The starting design is a helical minibinder of 68 residues, set against an HNH nuclease domain-containing protein from Cyanophyceae.

Target sequence: MTRPYINQELRRLVIGRANCLCEYCLIPDSYKSLSHQVDHIVSVKHGGSSLSDNLCYSCIFCNLQKGSDLGSINWQTGELVRFFNPRRDNWSDHFRLDGAIIQPLTNIGEVTARIFKFNNNKRISERQTLIEIGVYLPSAQENTNKED

Starting binder: MTPYEAFLDLLSEEVREGAERYFKKLGVTDEDVRRQRESYIARNGPEEAAIDPFALLVDILEAAKASQ

The predicted pose of the binder on its target:
Amino acid sequence: MTRPYINQELRRLVIGRANCLCEYCLIPDSYKSLSHQVDHIVSVKHGGSSLSDNLCYSCIFCNLQKGSDLGSINWQTGELVRFFNPRRDNWSDHFRLDGAIIQPLTNIGEVTARIFKFNNNKRISERQTLIEIGVYLPSAQENTNKED
Amino acid sequence: MTPYEAFLDLLSEEVREGAERYFKKLGVTDEDVRRQRESYIARNGPEEAAIDPFALLVDILEAAKASQ
């Protein structure tokens, strides 16, 4: 009884505002074999609400890597750093697409990319394939959170 | 239906069109698809729930590029 209900209207809102993209790695949900999820940014474990300002659309890999975590250690500075928050942060402030590689630009970007494993070999291969077949275009993807 | 055609039918419409164009560009054959499907099943088990058509697409394209 610890999993809150998120109704279909709210799910459609979250999916629609994300333009059907994972809000962390920007991969589209159009493959049907990749199950994107509506989930909490601040998990229920940490007291997060089930309102739209605390919900995101994420691919299963980002969802699994994030779990209930809110941040991690930046090992160059030793500081605890929070993850990128799709409701509060602009993606392009923290990341840049370099082909199939998601380059972090900030400490928030670094801990998020590392913990979510944006750039492991499997993730890079998947994004590279999508680029090659014309489904993932780095410049178009980067504009999603800028609300172009 | 050939393994090539059967595989493309597993993909969403948008992905299928892009994959087919790129298969032609790389010269992907029916045997290439058959081999990669068998390799995938060997690594992931025979259960259909282990079949992810996009993951198999990645495997096919990587193998084809490696043989270039």
């Amino acid at each position: 009884m610890t999993r809150p209900y998120i109704n279909q209207e709210l799910r459609r809102l979250v999916i629609g505002r994300a333009n059907c993209l994972c809000e962390y790695c920007l991969i589209p949900d159009s493959y049907k074999s990749l199950s994107h999820q509506v989930d909490h940014i601040v998990s229920v474990k940490h007291g997060g609400s089930s309102l739209s300002d605390n919900l995101c659309y994420s691919c299963i890999f980002c969802n699994l890597q994030k779990g209930s975590d809110l941040g991690s250690i930046n090992w160059q500075t030793g500081e605890l750093v929070r993850f990128f928050n799709p409701r509060r942060d602009n993606w392009s402030d923290h990341f840049r697409l370099d082909g199939a590689i998601i380059q972090p630009l900030t400490n928030i970007g670094e801990v998020t990319a590392r913990i979510f494993k944006f750039n492991n070999n499997k993730r890079i291969s998947e994004r590279q394939t999508l680029i090659e077949i014309g489904v993932y275009l780095p410049s178009a993807q980067e504009n999603t959170n800028k609300e172009d | 239906m050939t393994p090539y055609e059967a595989f493309l039918d597993l993909l969403s419409e948008e992905v299928r069109e892009g994959a087919e164009r790129y298969f032609k560009k790389l010269g992907v054959t029916d045997e290439d698809v058959r081999r990669q499907r068998e390799s995938y099943i060997a690594r992931n088990g025979p259960e259909e729930a282990a079949i992810d058509p996009f993951a198999l697409l990645v495997d096919i394209l990587e193998a084809a590029k490696a043989s270039q």

All structures and effects described here are unverified predictions from a structural model, not measurements.

The binder's helix 4 lies along a target helix. Binder Phe54 rests against target Tyr31, Glu126, Thr129 and Leu130, with binder Leu57 and Val58 also meeting Thr129. Farther along, binder Glu62 hydrogen-bonds to target Ser125, and binder Lys65 forms a salt bridge with target Glu132. From helix 2, Glu14 touches target Val135, Val15 touches target Tyr31 and Ile133, and Tyr22 touches target Glu132. Substitutions always refer to the binder.

The first mutant, p.Phe54Tyr, adds a hydroxyl to the ring that contacts target Tyr31, Glu126, Thr129 and Leu130. It is predicted to be affinity-lowering. The model finds no reliable placement for the binder, perhaps because a polar group is costly to bury here. Phe54 stays.

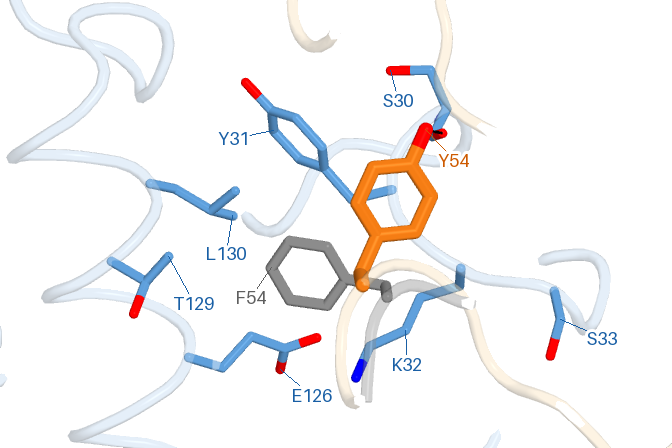
Close-up of p.Phe54Tyr, with the old side chain gray, the new one orange, and target residues including Tyr31, Glu126 and Leu130 blue. Here and below, any dashes link polar atoms that lie close in one sampled model; the text counts only contacts that most of the models share.

Next, p.Leu57Pro replaces a helix 4 leucine that leans on target Thr129. As a variant of the starting design, it is expected to be a weaker binder. No dependable complex emerges. Proline lacks the amide hydrogen needed for helical hydrogen bonding, so it probably distorts this helix.

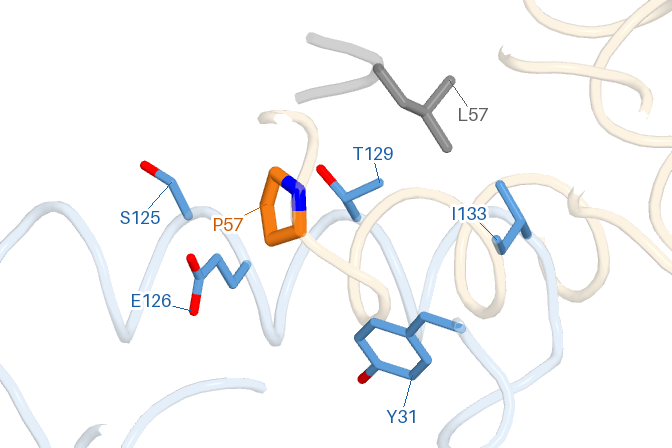
The p.Leu57Pro substitution with target Ser125, Thr129 and Ile133.

With p.Val58Tyr, an aromatic ring replaces the valine lying against target Ser125, Glu126 and Thr129. In the model, this renders the binder less sticky toward the target. Its position is uncertain, but a broad, rigid ring may be hard to fit against the target helix.

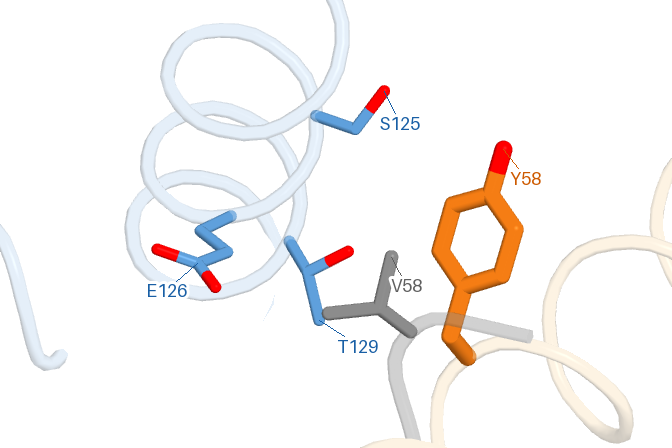
The p.Val58Tyr substitution with target Ser125, Glu126 and Thr129.

The next mutant combines p.Leu10Ser and p.Phe54Ile. Leu10, in helix 1, has no stable target contact, while Phe54 sits on the patch around target Tyr31 and Leu130. The pair is predicted to be strongly affinity-enhancing, and both substitutions are carried forward. Ser10 makes no stable contact either, and Ile54 keeps target Tyr31, Glu126 and Leu130 but releases Thr129. Binder Ser12 now reaches target Ser30, Tyr22 reaches target Ile133, and Val15 trades Ile133 for target Leu130, while Glu62 loses its hydrogen bond. A smaller hydrophobe at 54 may let the binder settle better, although the two effects cannot be separated.

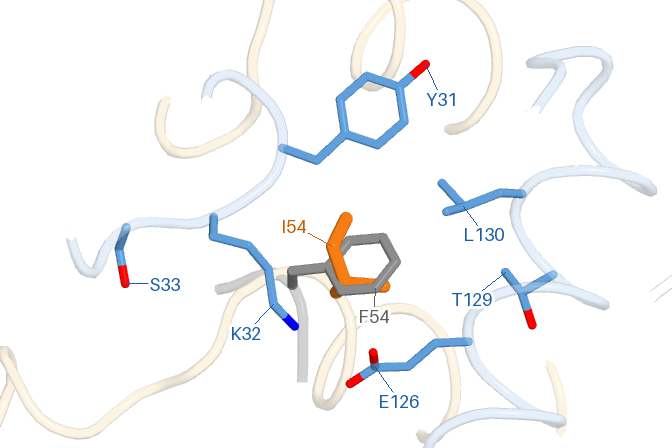
The p.Phe54Ile substitution with target Tyr31, Glu126, Thr129 and Leu130.

In helix 2, p.Glu14Ser shortens the side chain touching target Val135. As a variant of the best design so far, it is a weaker predicted binder. Serine only grazes target Tyr31 and Val135, which suggests that this position needs length: even a charged residue can pack through its methylene groups.

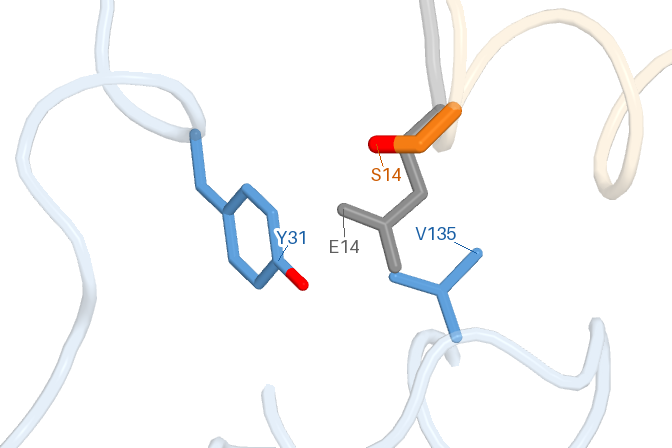
The p.Glu14Ser substitution with target Tyr31 and Val135.

Now take p.Gly18Ala with p.Val58Arg. Gly18, in helix 2, skims target Ile133, and Val58 contacts target Ser125, Glu126 and Thr129. Together they render the modelled binder less sticky. Ala18 rests on Ile133, and Arg58 keeps Ser125 and Thr129 but not Glu126. New hydrogen bonds reach the target backbone at Ser30 and Glu132, yet binder Val15 leaves target Leu130 and binder Asp52 loses a salt bridge to target Lys32. Those losses may outweigh the gains.

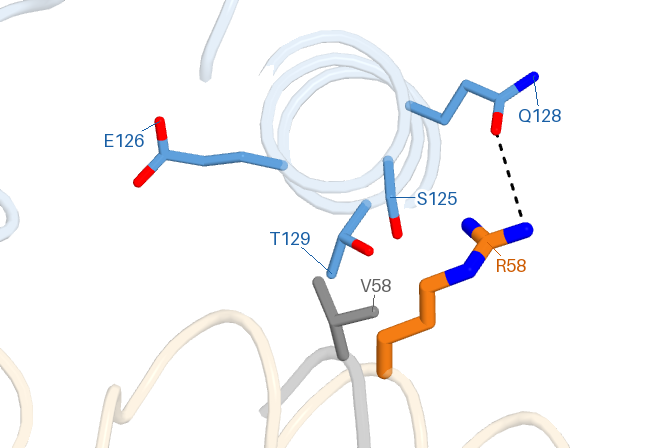
The p.Val58Arg substitution with target Ser125, Glu126 and Thr129.

The pair p.Asp52Tyr and p.Pro53Ser alters the entry to helix 4. Loop residue Asp52 pairs with target Lys32, though it also lies near the negative target Glu126, and Pro53 touches target Ser33. This mutant is computed to be strongly affinity-lowering, and it cannot be placed reliably. Losing a charge pair, a rigid proline or both could be responsible.

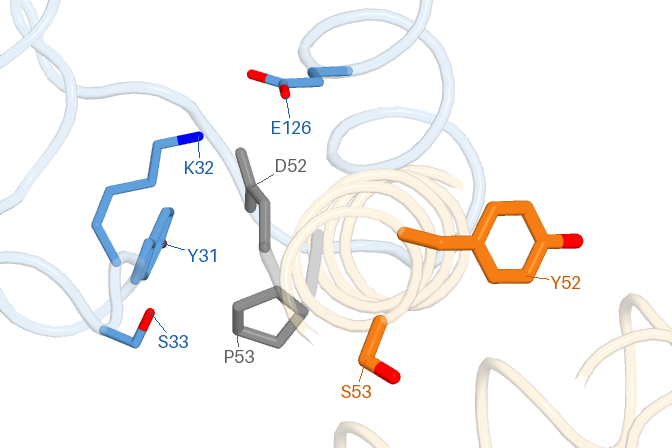
The p.Asp52Tyr and p.Pro53Ser substitutions with target Lys32, Ser33 and Glu126.

Another mutant reverses the charge facing target Lys32 through p.Asp52Lys and adds p.Leu61Phe, at a helix 4 residue that brushes target Thr129 and Ile133. It is expected to be a much weaker binder than the best design so far. Lys52 finds no lasting partner. Phe61 meets Thr129, but the binder shifts and its Val15 loses target Tyr31 and Leu130. Either the reversed charge or the added bulk may be displacing it.

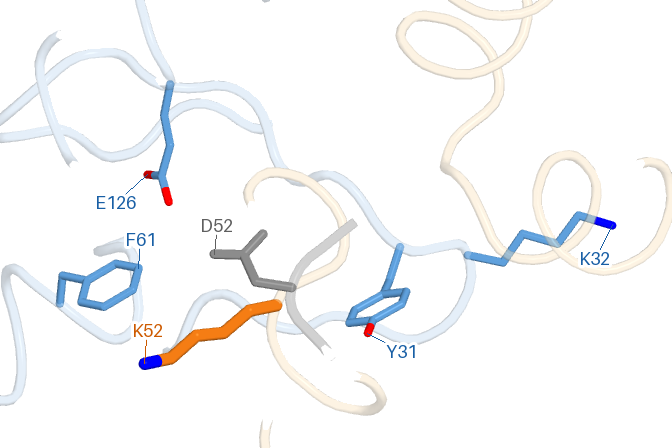
The p.Asp52Lys substitution with target Tyr31, Lys32 and Glu126.

Consider p.Val15Arg with p.Val58Tyr. Val15 sits on target Tyr31 and Leu130, and Val58 on target Ser125, Glu126 and Thr129. In the prediction, the pair makes the binder far less sticky, with no trustworthy bound arrangement. Tyr58 is unfavorable alone in the starting design, and a charge on the nonpolar surface beneath position 15 plausibly adds to the cost.

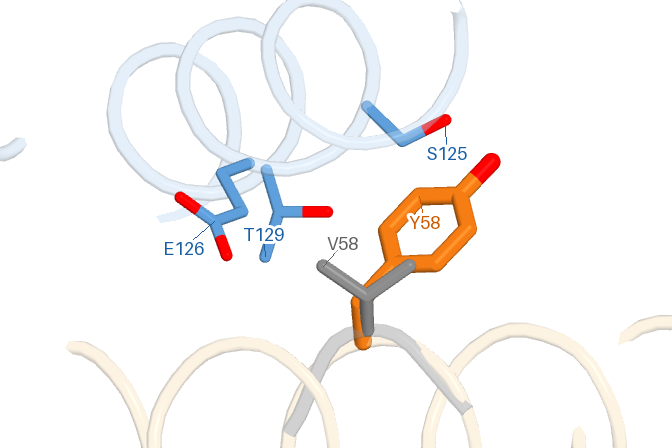
The p.Val58Tyr substitution shown with target Ser125, Glu126 and Thr129.

The single substitution p.Glu14Arg reverses the charge of the residue resting on target Val135. It is predicted to be affinity-enhancing and joins the best design so far. Arg14 keeps Val135, reaches target Pro28 and hydrogen-bonds to the backbone of target Asn19. The binder shifts: its Asp9 takes over the salt bridge to target Lys32 from Asp52, Ser10 bonds backbone to backbone with that lysine, and Ser12 bonds to the backbone of target Asp29. Binder Val15 and Ile54 give up target Tyr31, but the added hold on the target loop apparently more than compensates.

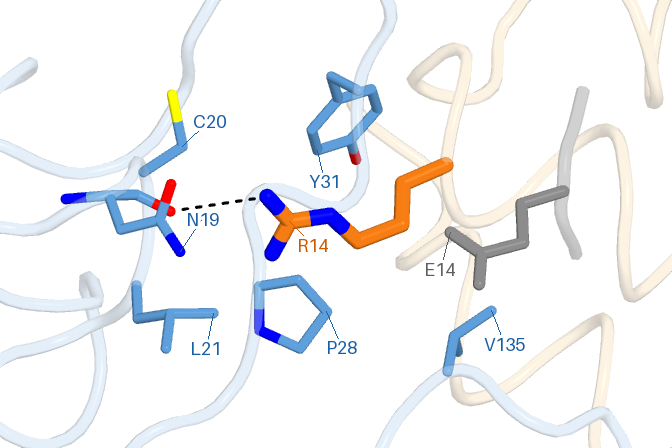
The p.Glu14Arg substitution with target Asn19, Pro28 and Val135.

In the loop after helix 1, p.Leu11Phe enlarges a residue in glancing contact with target Ser30, Tyr31 and Lys32. As a variant of the best design so far, it is a far weaker predicted binder. Phe11 settles on Ser30, while binder Ser12 loses its packing against target Asp29 and Arg14 leaves target Pro28. In this background, the ring seems to fit at its neighbors' expense.

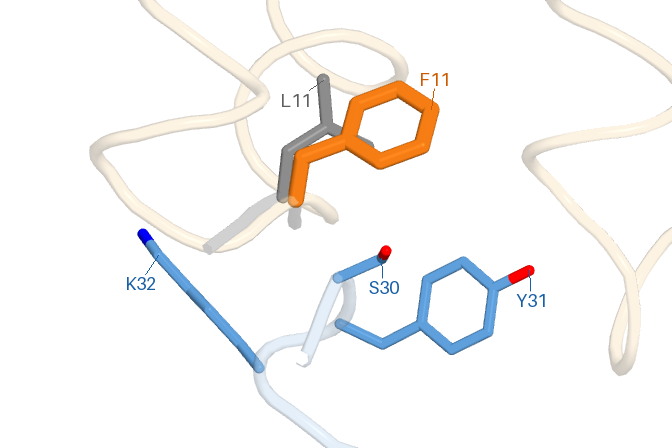
The p.Leu11Phe substitution with target Ser30, Tyr31 and Lys32.

With p.Ile54Lys, a charged chain replaces the isoleucine that now touches target Ser30, Glu126 and Leu130. This renders the modelled binder much less sticky. It docks differently, with Lys54 against target Ser30 and Tyr31. Although the nearby glutamate might seem to invite a lysine, nonpolar packing probably matters more here.

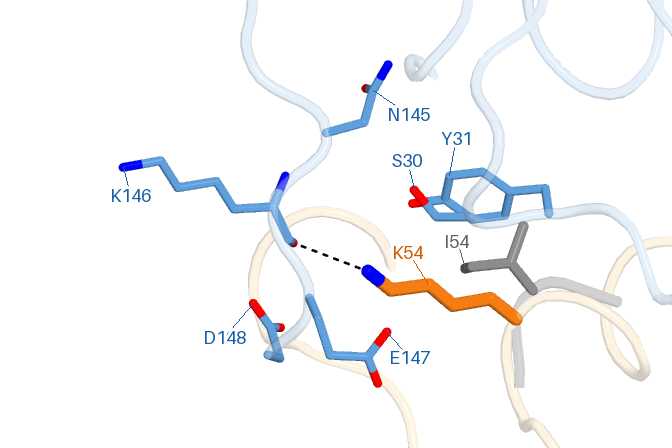
The p.Ile54Lys substitution with target Ser30 and Tyr31.

Two aromatic residues arrive in p.Leu11Trp and p.Gly18Tyr. Leu11 only brushes target Ser30, Tyr31 and Lys32, as Gly18 does target Ile133. The mutant is computed to be strongly affinity-lowering, and no convincing complex forms. Crowding at either site is a reasonable guess, since a light contact does not imply room for a large ring.

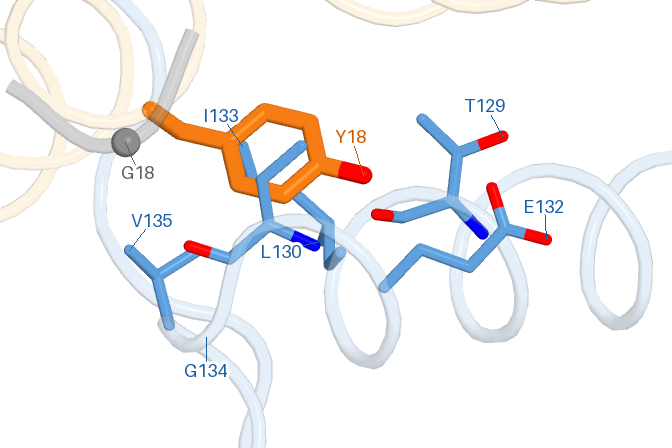
The p.Gly18Tyr substitution with target Leu130, Ile133 and Val135.

Next come p.Asp9Glu and p.Val58Lys. Asp9, in helix 1, pairs with target Lys32, and Val58 still contacts target Ser125, Glu126 and Thr129. The mutant is expected to be a stronger binder than the best design so far, and both substitutions are kept. Glu9 retains the salt bridge and adds a backbone hydrogen bond with Lys32. Lys58 touches only Thr129, which binder Ile54 regains, while binder Arg16 comes near the like-charged target Lys32. Firmer loop anchoring, better seating of helix 4 or both may account for the gain.

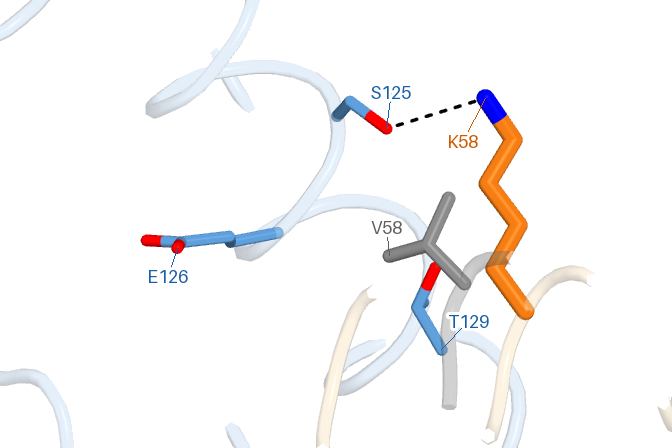
The p.Val58Lys substitution with target Ser125, Glu126 and Thr129.

The pair p.Arg14Ser and p.Arg16Tyr removes two helix 2 arginines, the first engaging target Asn19, Pro28 and Val135, the second lying near target Lys32. In the model, the binder becomes less sticky. Ser14 hardly reaches the target and Tyr16 has no stable partner, although binder Asp52 gains a hydrogen bond to target Tyr31. Lost reach at 14 likely outweighs any relief of repulsion, consistent with the earlier serine there.

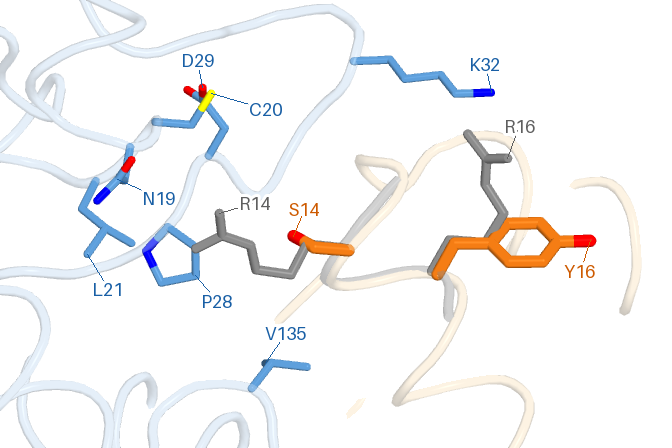
The p.Arg14Ser and p.Arg16Tyr substitutions with target Asn19, Pro28, Lys32 and Val135.

Now p.Leu11Trp is paired with p.Val15Ser. Leu11 skims the target loop around Tyr31, and Val15 rests on target Leu130. This mutant is predicted to be strongly affinity-lowering. Both new residues contact target Ser30, with Ser15 hydrogen-bonding to it and leaving Leu130. Binder Glu9 loses its salt bridge, and Ser12 and Ile54 lose packing on the target loop. The new polar bond seems a poor exchange, though either substitution could be at fault.

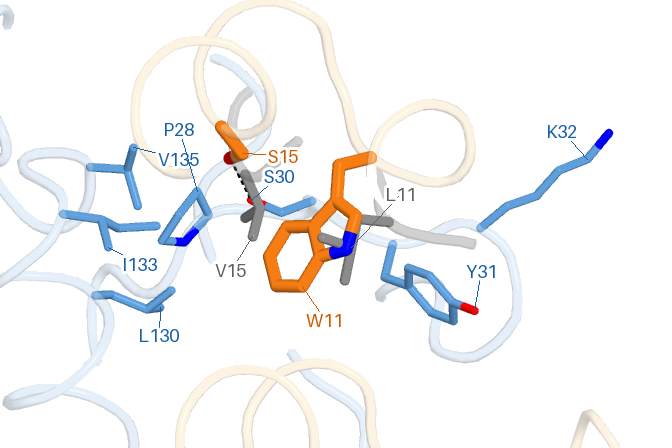
The p.Val15Ser and p.Leu11Trp substitutions with target Ser30, Lys32 and Leu130.

Together, p.Val15Asn and p.Ile54His change two residues that touch target Leu130, with Ile54 also meeting target Ser30, Glu126 and Thr129. The result is a much weaker predicted binder than the best design so far. Its placement is unresolved. Polar side chains presumably pay to shed water here without finding suitable partners.

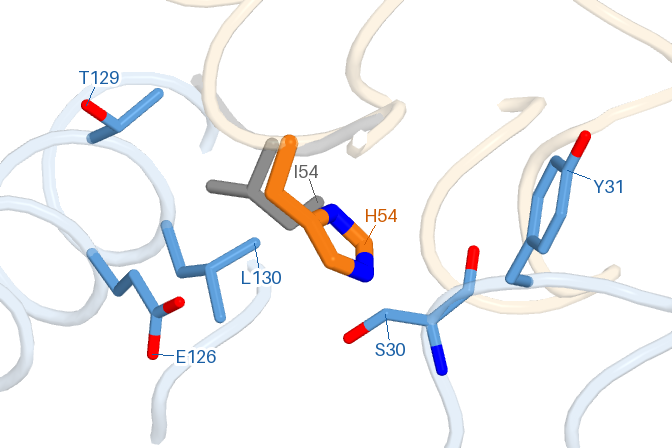
The p.Ile54His substitution with target Ser30, Glu126, Thr129 and Leu130.

Both charges are conserved in p.Glu9Asp with p.Lys58Arg, where Glu9 bonds to target Lys32 and Lys58 lies on target Thr129. The modelled binder is about as sticky as before, so Glu9 and Lys58 remain. Asp9 keeps the salt bridge without the backbone hydrogen bond, Arg58 adds a hydrogen bond to target Ser125, and binder Arg16 is no longer close to target Lys32. These small changes may cancel.

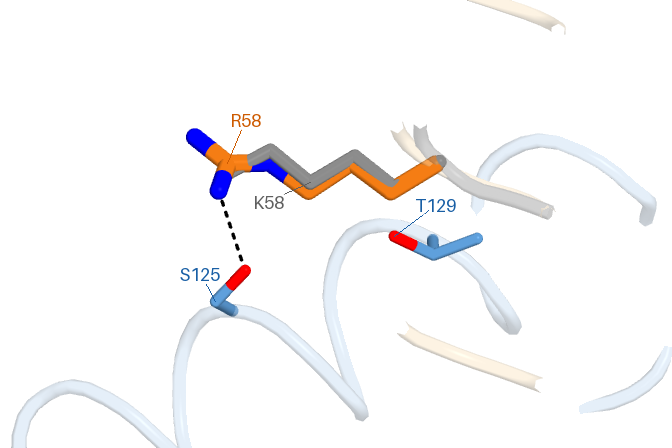
The p.Lys58Arg substitution with target Ser125 and Thr129.

The substitution p.Leu11Phe is also made in the design carrying Glu9 and Lys58, where Leu11 again grazes target Ser30, Tyr31 and Lys32. Here it is predicted to be affinity-enhancing and is retained. Phe11 now lies against Tyr31, which also gains packing from binder Ile54 and a hydrogen bond from binder Asp52. Some packing on target Asp29 and Ser30 is lost, as is the close approach of binder Arg16 to target Lys32. The earlier Phe11 mutant differs only at 9 and 58, so those residues probably influence whether the ring can reach its aromatic partner.

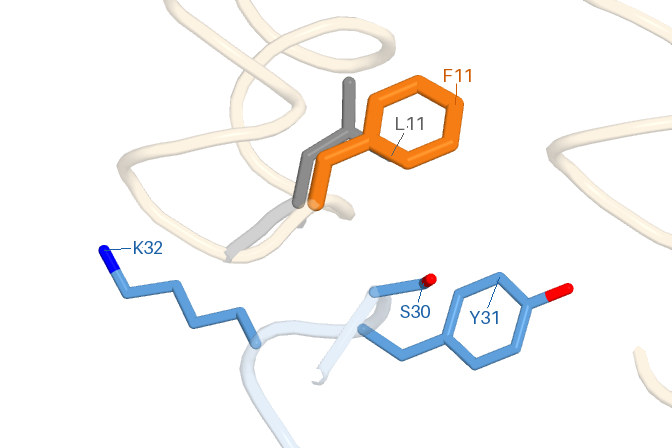
The p.Leu11Phe substitution shown with target Ser30, Tyr31 and Lys32.

This last mutant is the best design overall, predicted to bind far better than the start. It carries p.Asp9Glu, p.Leu10Ser, p.Leu11Phe, p.Glu14Arg, p.Phe54Ile and p.Val58Lys.

Final binder: MTPYEAFLESFSERVREGAERYFKKLGVTDEDVRRQRESYIARNGPEEAAIDPIALLKDILEAAKASQ

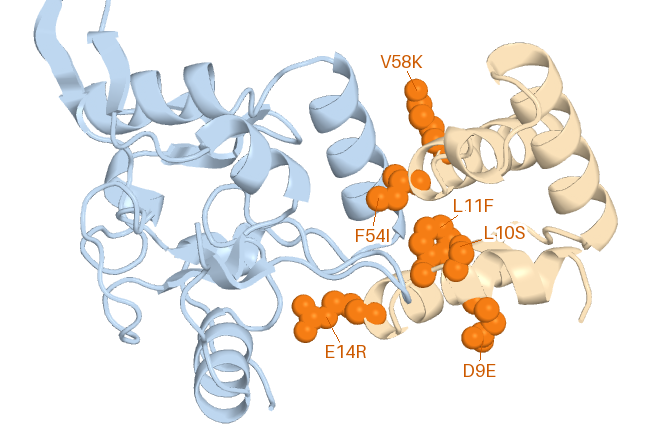
The final complex, with the target pale blue, the binder pale orange and side chains that differ from the start as orange spheres.

For this target, the predictions favor a compact hydrophobic center, with binder Val15 and Ile54 on target Leu130, and binder Pro53 and Ile54 on target Tyr31. A phenylalanine at 11 can join them, but helps only in the background with Glu9 and Lys58. Along the target loop, they favor an acidic residue at 9 for Lys32, and hydrogen bonds from binder Ser10 and Ser12 to the backbone. Position 14 wants a long side chain over target Val135, arginine being the best tried.

Along the target helix, the favored design places Leu57 and a flexible lysine at 58 against Thr129, with arginine a plausible alternative to the lysine. Binder Tyr22 and Lys65 hold target Glu132, while binder Asp52 bonds to target Tyr31 and Lys122. The predictions argue against polar or charged residues at 54, proline at 57, tyrosine at 58 and serine at 14. On the weaker evidence of paired substitutions, they also discourage polar or charged residues at 15, tryptophan at 11, enlarging Gly18 and replacing Asp52.